The target is prephenate dehydratase, an enzyme of phenylalanine biosynthesis, and the sequence used may be just one domain of it.

Target sequence: MNEIGRPDNDDRGGRTAFQGAPGAFSHEACVELRPWDEHVPFETFAEAIEAVKSGACDCALIPVENSTIGAVEPAATLVASAKLEQVADVWRPIQIALMALDGVEIGEIRTVSSHPVALRQCAGKLAAMGVEVVEAFDTAGAARAVAEGGDRSHAALAPLAAAEVYGLSVLRHDLQDSTENRTRFVLLARAAA

The starting design is a 91-residue minibinder: SRRAFDLMVKKNIPRMRVRVMTRVLKEIATLIQQFREAGESNSPDYIRARRDFRFVLRKHKQTIVKYKAVAKEHAEAKVVAAIEAAANGGQ

Here is the predicted structure of the unmutated complex.
Amino acid sequence: MNEIGRPDNDDRGGRTAFQGAPGAFSHEACVELRPWDEHVPFETFAEAIEAVKSGACDCALIPVENSTIGAVEPAATLVASAKLEQVADVWRPIQIALMALDGVEIGEIRTVSSHPVALRQCAGKLAAMGVEVVEAFDTAGAARAVAEGGDRSHAALAPLAAAEVYGLSVLRHDLQDSTENRTRFVLLARAAA
Amino acid sequence: SRRAFDLMVKKNIPRMRVRVMTRVLKEIATLIQQFREAGESNSPDYIRARRDFRFVLRKHKQTIVKYKAVAKEHAEAKVVAAIEAAANGGQ
């Protein structure tokens, strides 16, 4: 078990803040690293950080760097100025799954949607599938739209966690073209008194 | 409603949580066994590993009970019981 996933001395589980919708990459990271915590979503990084400062959450898990893109903004800047202790960090591979309504086979898919960055990271495999590519605001939101829309020819690219959140079936794992793309997350907590 | 309850359950991703905690229990049990084989059962790290195992095991059981939607996790509960027995020295 790595340092960032180590349980606290307290028998209680903690509250870990993250930025994003249920099923986002940061949510998946919270589950992988602190599965015993409650994971609390916030719309912005600033709100997640403020939740730690106020005591609403015990810590926040924030992406600050990507091995391909560099600093993740505005998160990296907000973390640097947060005046919170960075108690751990970890690099996680970017893993993107293809998901659709239950019972759909991959040959039925005509349209794949996701965030533009996720689509770019999967471009080679998407081209091989011969599907129409549609941009969405975020990955978890694309998965939600597939689940709510009912169109069996639509699939989303999203973290595996989104399939469980929105009740989708995973058609393929590891759609990302590169196995070397990773994101660094930091765990922020109030400094010890 | 049943739909609101199901959505609340899924937003907590209980199947993934249970799967991850089972992996963590296996890892800690392996560490406990390694300490025993090395004759280090009185080290601070061994004591911490035993404490961490009990904590994660309790959370694993609580998650299964709380979310009840996990037939696969029932099969993993049998695996976890075997891990617990091994972690306790096979007594």
């Amino acid at each position: 078990m790595n340092e960032i996933g180590r349980p606290d001395n307290d028998d209680r589980g903690g509250r870990t803040a993250f930025q994003g919708a249920p099923g986002a990459f940061s949510h998946e990271a919270c589950v992988e690293l602190r599965p015993w915590d409650e994971h609390v979503p916030f719309e912005t990084f600033a709100e997640a950080i403020e939740a730690v400062k106020s005591g609403a959450c015990d810590c926040a898990l924030i992406p600050v760097e990507n091995s391909t893109i560099g600093a993740v903004e505005p998160a990296a800047t907000l973390v640097a100025s947060a005046k919170l202790e960075q108690v751990a960090d970890v690099w996680r591979p970017i893993q993107i799954a293809l998901m659709a309504l239950d019972g759909v086979e991959i040959g039925e898919i005509r349209t794949v949607s996701s965030h533009p960055v996720a689509l770019r990271q999967c471009a080679g495999k998407l081209a091989a599938m011969g599907v129409e590519v549609v941009e969405a605001f975020d990955t978890a939101g694309a998965a939600r739209a597939v689940a709510e829309g009912g169109d069996r020819s639509h699939a989303a690219l999203a973290p595996l966690a989104a399939a469980e959140v929105y009740g989708l079936s995973v058609l393929r794992h590891d759609l990302q073209d590169s196995t070397e793309n990773r994101t660094r997350f930091v765990l922020l907590a109030r400094a010890a008194a | 409603s049943r739909r609101a309850f199901d959505l609340m359950v899924k937003k907590n991703i209980p199947r993934m949580r249970v799967r991850v905690m089972t992996r963590v229990l296996k890892e800690i049990a392996t560490l406990i066994q390694q300490f025993r084989e090395a004759g280090e059962s009185n080290s601070p790290d061994y004591i911490r590993a035993r404490r961490d195992f009990r904590f994660v095991l309790r959370k694993h059981k609580q998650t299964i009970v709380k979310y009840k939607a996990v037939a696969k996790e029932h099969a993993e509960a049998k695996v976890v019981a075997a891990i617990e027995a091994a972690a306790n020295g096979g007594q």

The site spans the target's loops near Pro7 and Trp36, a strand bearing Glu38 and His39, and helical patches around Val31, Arg144 and Val165. Each effect reported here rests on a computer model's assessment of the interface, so structures and outcomes alike are computed, not measured. Every round changes the incumbent, the best binder so far, and the residues listed as its contacts belong to the target.

Problem: In the binder's first helix, Val20 rests on the target's Glu32 and Pro35, while Ala69 in the second has no steady contact. In what direction, if any, would V20R with A69V move predicted binding?

Solution: Upward, and this variant becomes the incumbent. Arg20 keeps both contacts, reaches Val31, and forms a salt bridge and a backbone hydrogen bond with Glu32. Val69 stays off the target. The pose also shifts, bringing binder Phe5 against the target's Arg144 and Ala147, so neither change can be credited alone.

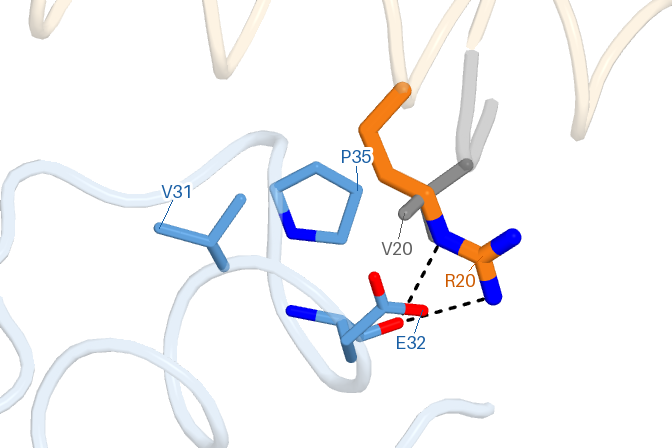
V20R beside Val31, Glu32 and Pro35, with the old side chain gray, the new one orange and target residues blue. Each close-up shows one of several predicted models, with close polar atoms joined by dashes; the discussion ignores those that don't recur across predictions.

Problem: Binder Arg20 has those links to Glu32, and Arg48 lies against the target's similarly charged Arg6. For predicted binding, is R20H with R48K an upgrade or a downgrade?

Solution: Neither; a sideways move, and the incumbent stays. His20 keeps the packing but loses both polar links, and Lys48 still faces Arg6. Binder Arg23 picks up a hydrogen bond to the Glu32 backbone, which may compensate.

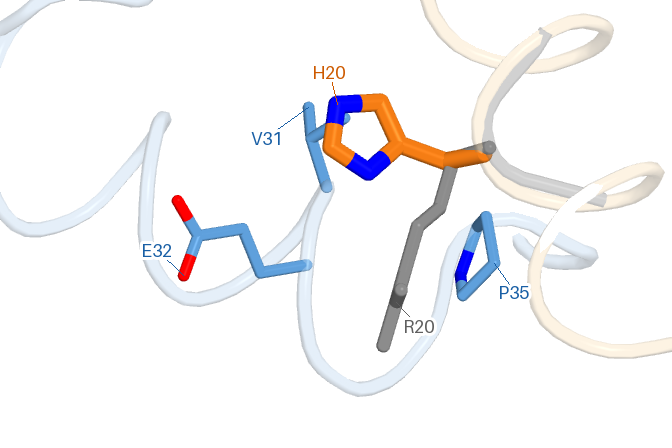
R20H with the target's Val31, Glu32 and Pro35.

Problem: Binder Met16 nestles among Val31, Ala161, Glu164 and Val165. Arg17 hydrogen-bonds to the backbone of Pro35, Trp36 and Asp37, pairs with Glu38 and touches His39. With M16R and R17L, would the modelled binder lose grip?

Solution: Yes, its predicted grip loosens drastically, and no reliable placement on the target emerges. A charge enters a largely nonpolar pocket while leucine removes the hydrogen-bond donors next door, and either could be responsible.

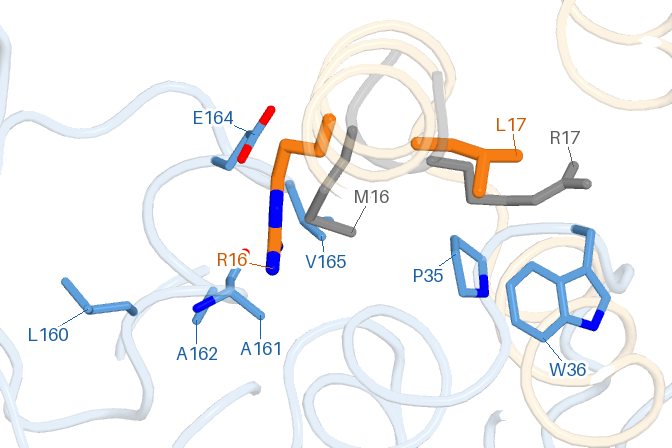
M16R and R17L laid onto the incumbent's pose, near the target's Pro35, Trp36, Ala161, Glu164 and Val165.

Problem: Binder Met21 lies on Pro35 and Trp36, and Arg58 forms a salt bridge with Asp11. I'm deciding whether to order M21I with R58I. Is it predicted to bind better or worse than the incumbent?

Solution: Much worse. Ile21 keeps only Pro35, Ile58 has no lasting contact, and the pose shifts. Branched isoleucine may lack methionine's flexible reach to Trp36, though the two changes are not separated here.

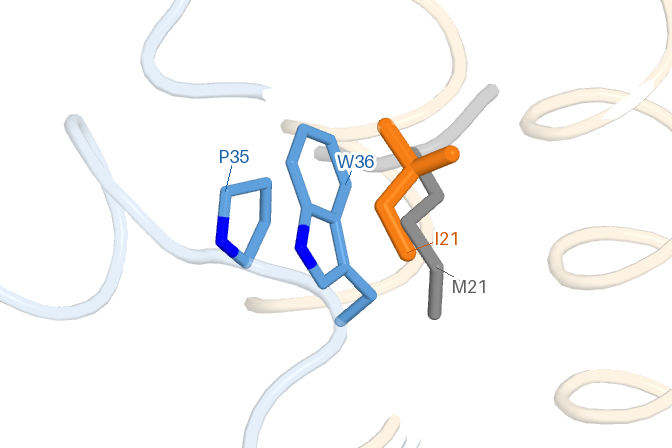
M21I with the target's Pro35 and Trp36.

Problem: Binder Arg17 holds three backbone groups and the charge of Glu38. Which way, if any, would R17N move predicted binding?

Solution: Sharply downward. Asn17 reaches only Pro35, the pose shifts, and binder Lys66 and Tyr67 lose their links to Glu38. Asparagine is probably too short to span this stretch, and it has no charge to offer.

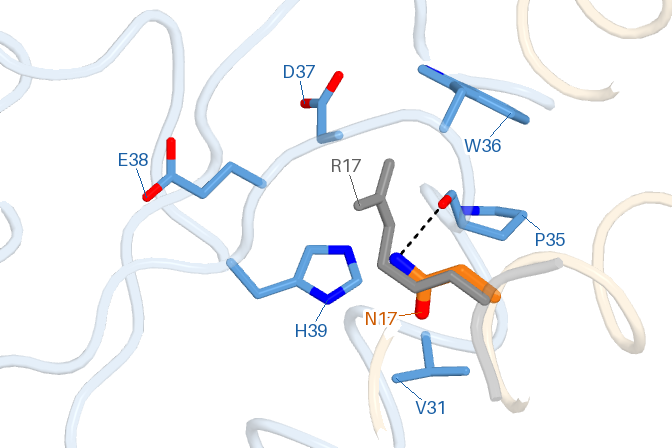
R17N with the target's Val31 and Pro35 through His39.

Problem: Binder Arg23 only grazes Glu32 in the incumbent. Is R23M a predicted upgrade or downgrade?

Solution: Neither, and the incumbent stands. Met23 makes no steady contact, which suggests that so marginal a touch contributes little.

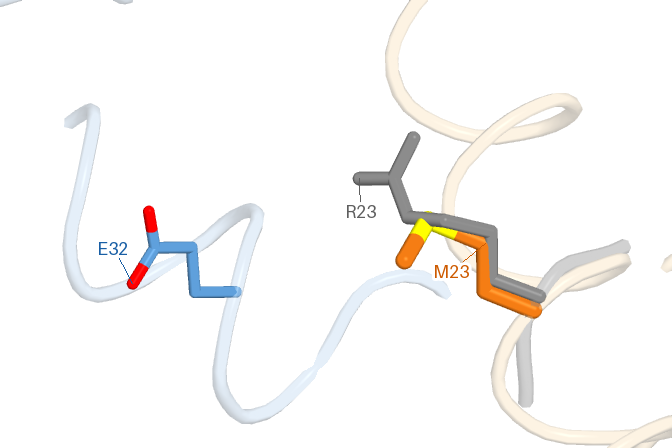
R23M near the target's Glu32.

Problem: Val65, in the binder's second helix, has no regular contact with the target. Would V65A loosen the modelled grip?

Solution: No, the predicted grip tightens, and V65A joins V20R and A69V in the incumbent. Ala65 is also off the interface. Binder Ile28 gains contact with the target's Met1, binder Tyr67 leaves Glu38, and binder Arg2 no longer crowds the target's Arg144. The contacts give no clear explanation, though a smaller side chain might let the helices settle differently.

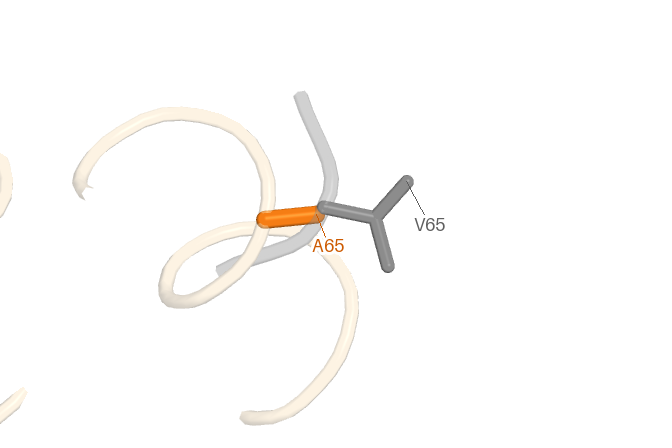
V65A, with no target residue close enough to draw.

Problem: Binder Arg17 still engages the stretch from Pro35 to His39. If I order R17Q, should I expect better or worse binding than the new incumbent's?

Solution: Worse; predicted binding drops. Gln17 bonds to the Pro35 and Asp37 backbone and touches Val31 and His39, but misses the Trp36 bond and the Glu38 salt bridge. Its extra length over asparagine seems to preserve part of arginine's role.

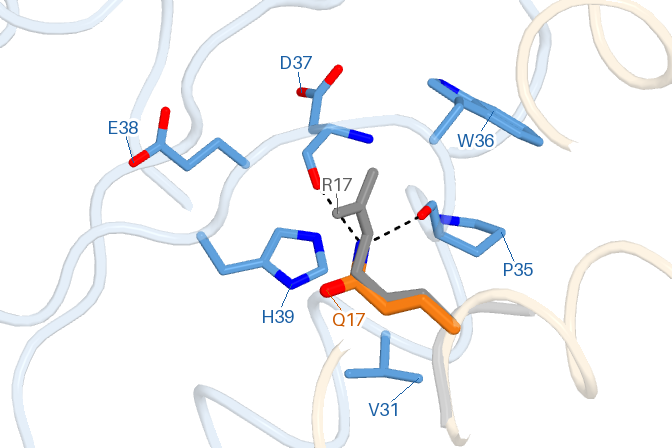
R17Q with the target's Val31 and Pro35 through His39.

Problem: In the second helix, binder Phe55 sits against Pro7, Asn9 and Trp36. In what direction would F55E move predicted binding?

Solution: Downward. Glu55 retains only Pro7. A carboxylate is probably a poor substitute for a flat, nonpolar ring between proline and tryptophan, especially near an acidic loop.

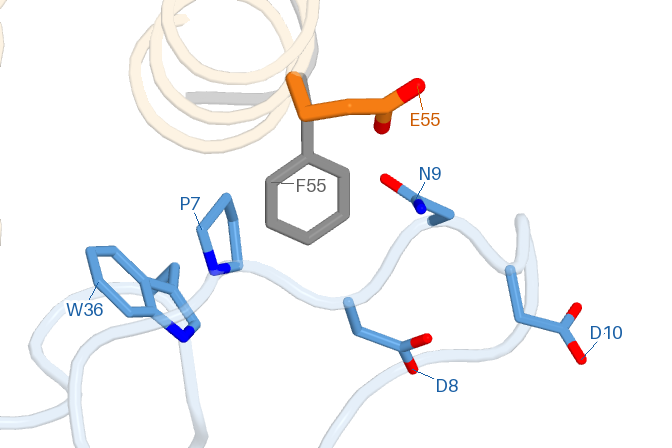
F55E with the target's Pro7 through Asp10 and Trp36.

Problem: Near that same Phe55, binder Lys59 lies along Trp36 and hydrogen-bonds to the Arg12 backbone. Is F55Y with K59N an upgrade or a downgrade in the model?

Solution: A predicted downgrade. Tyr55 keeps Trp36 but trades Pro7 and Asn9 for Arg6. Asn59 also keeps Trp36, bonding to the Gly13 backbone instead, and binder Asp52 loses Pro7. The added hydroxyl or the shorter residue 59 may unsettle the target's loop.

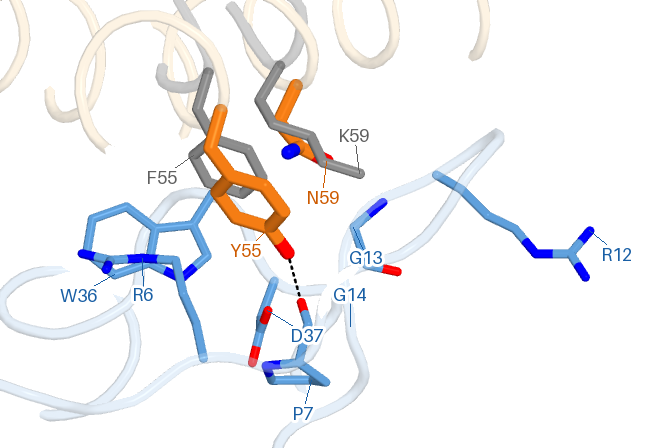
F55Y and K59N with the target's Arg6, Pro7, Arg12, Gly13 and Trp36.

Problem: Binder Ile13 touches Pro22, His27 and Val165. Would the I13L variant be expected to lose grip?

Solution: No, its predicted grip stays about the same, and the incumbent remains. Leu13 keeps only Val165, while binder Met16 gains His27. A similar nonpolar side chain appears sufficient, perhaps because its neighbour takes up the slack.

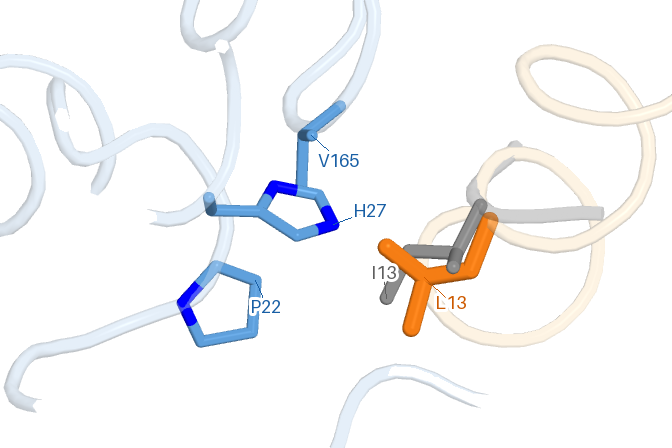
I13L with the target's Pro22, His27 and Val165.

Problem: Binder Met16 fills the space between Val31, Ala161, Glu164 and Val165. I'm considering M16H on its own. Is it predicted to bind better or worse?

Solution: Far worse, with no dependable pose. This single change shows how sensitive the position is. The pocket likely needs a flexible, nonpolar chain, which would disfavor both histidine's rigid polar ring and the arginine tried earlier.

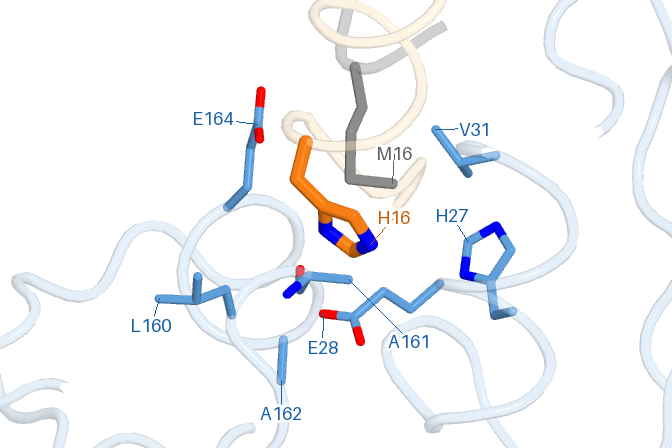
M16H laid onto the incumbent's pose, near the target's His27, Val31, Ala161 and Glu164.

Problem: Binder Arg58 lies against Asp11 and pairs with its charge. Where would R58E send predicted binding?

Solution: Nowhere much; it stays put, as does the incumbent. Glu58 makes no steady contact, so the salt bridge looks dispensable. That points to M21I as the likelier cause of the earlier loss with R58I, though it does not prove it.

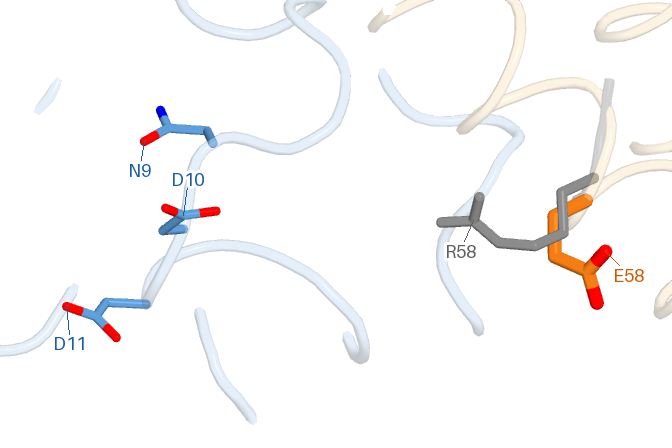
R58E near the target's Asn9, Asp10 and Asp11.

Problem: Binder Asp6 forms a salt bridge with Arg144 while sitting near the similarly charged Glu148, and Lys59 contacts Arg12 and Trp36. Is D6H with K59Y a predicted upgrade or downgrade?

Solution: A large downgrade, and the model cannot place the binder with confidence. Losing the Arg144 pairing or crowding Trp36 with a bulky ring could each matter, and this round cannot tell them apart.

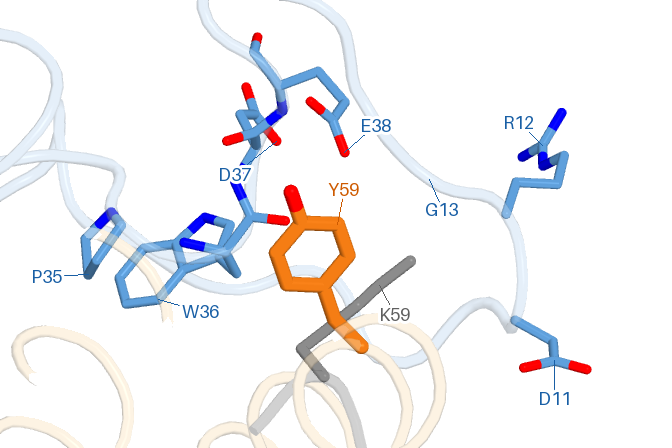
K59Y laid onto the incumbent's pose, near the target's Arg12, Gly13 and Trp36.

Problem: Binder Arg20 covers Val31, Glu32 and Pro35, with two polar links to Glu32. Would restoring the original valine, R20V, cost any modelled grip?

Solution: No, the predicted grip is about the same, and the incumbent keeps Arg20. Val20 touches all three residues without the polar links, and binder Arg2 gains a salt bridge with Glu148. As with histidine, packing seems to be enough, so the first round's gain cannot simply be assigned to arginine's charge.

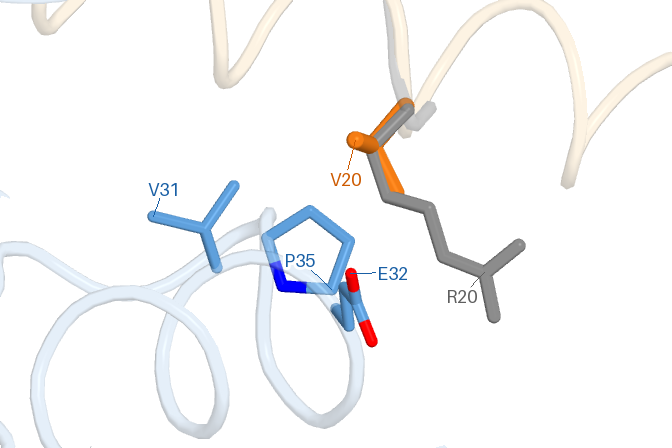
R20V with the target's Val31, Glu32 and Pro35.

Problem: Binder Arg17 combines three backbone hydrogen bonds with its Glu38 salt bridge. If I order R17K, is the prediction better or worse binding?

Solution: Worse. Lys17 keeps only the Asp37 bond and contact with His39, and neither it nor binder Lys66 pairs with Glu38. Positive charge alone appears insufficient, probably because arginine's broad guanidinium group can serve several acceptors at once.

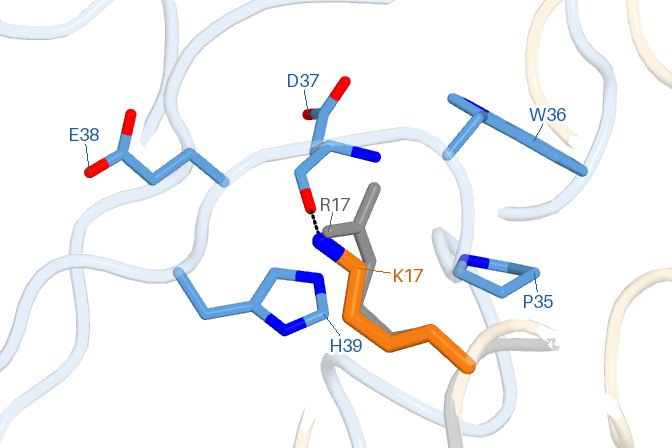
R17K with the target's Pro35 through His39.

Problem: Binder Arg15 just brushes Glu164, and Phe55 rests on Pro7, Asn9 and Trp36. In what direction would R15H with F55T move predicted binding?

Solution: Downward. Neither new residue keeps a steady contact. Threonine's inability to fill the ring's space is the likelier cause, in keeping with F55E, but R15H may contribute.

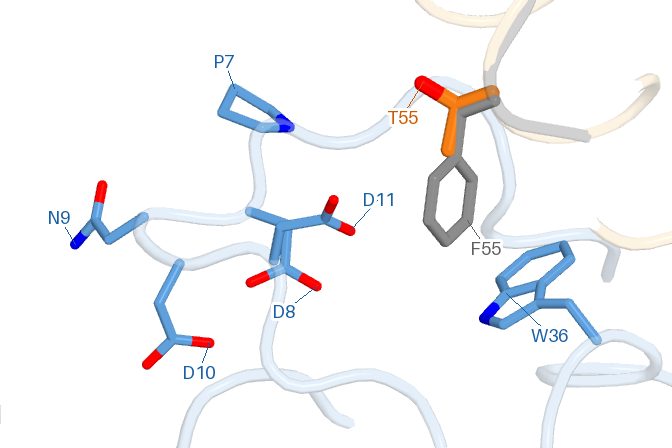
F55T with the target's Pro7 through Asp11 and Trp36.

Problem: Binder Arg2 has no consistent contact, while Asn12 hydrogen-bonds to the backbone of Glu164 and Val165 and leans on Val165. Is R2L with N12V a predicted upgrade or downgrade?

Solution: A downgrade. Leu2 skims Arg144, Val12 merely touches Glu164, and binder Ile13 loses Pro22 and Val165. Valine cannot replace the amide's hydrogen bonds at the end of the target's helix, a plausible cause that this pair of changes does not isolate.

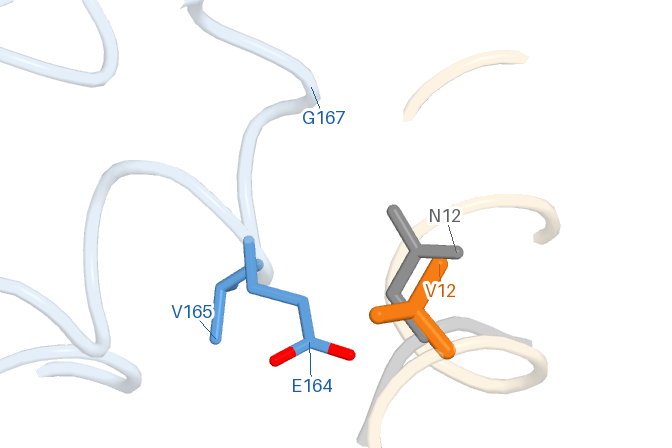
N12V with the target's Glu164, Val165 and Gly167.

The best design overall carries V20R, V65A and A69V. It is predicted to bind far better than the start, with a confidently modelled interface.

Final sequence: SRRAFDLMVKKNIPRMRVRRMTRVLKEIATLIQQFREAGESNSPDYIRARRDFRFVLRKHKQTIAKYKVVAKEHAEAKVVAAIEAAANGGQ

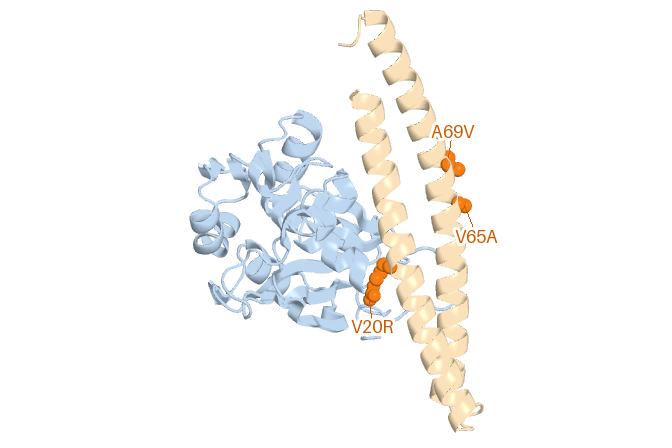
The whole final complex, with the target pale blue, the binder pale orange and side chains that differ from the start as orange spheres.

The predictions favor a binder anchored by three side chains. Position 16 wants flexible, nonpolar methionine between the target's Val31, Ala161 and Val165. Position 17 wants arginine for the Pro35 to Asp37 backbone and Glu38, and asparagine, glutamine and lysine all fall short. Position 55 wants phenylalanine against Pro7 and Trp36. Paired changes give weaker grounds for keeping the binder's Asp6 at Arg144, Asn12 at the Glu164 and Val165 backbone, and Met21 and Lys59 on Trp36.

Binder positions 13, 20, 23 and 58 tolerate the single changes tried, and the salt bridges from 20 and 58 appear optional. Positions off the interface deserve attention too, since alanine at 65 improves the prediction without touching the target. The changes to avoid are polar or charged groups at 16, a loss of arginine's reach and multiple hydrogen bonds at 17, and a small or acidic residue at 55.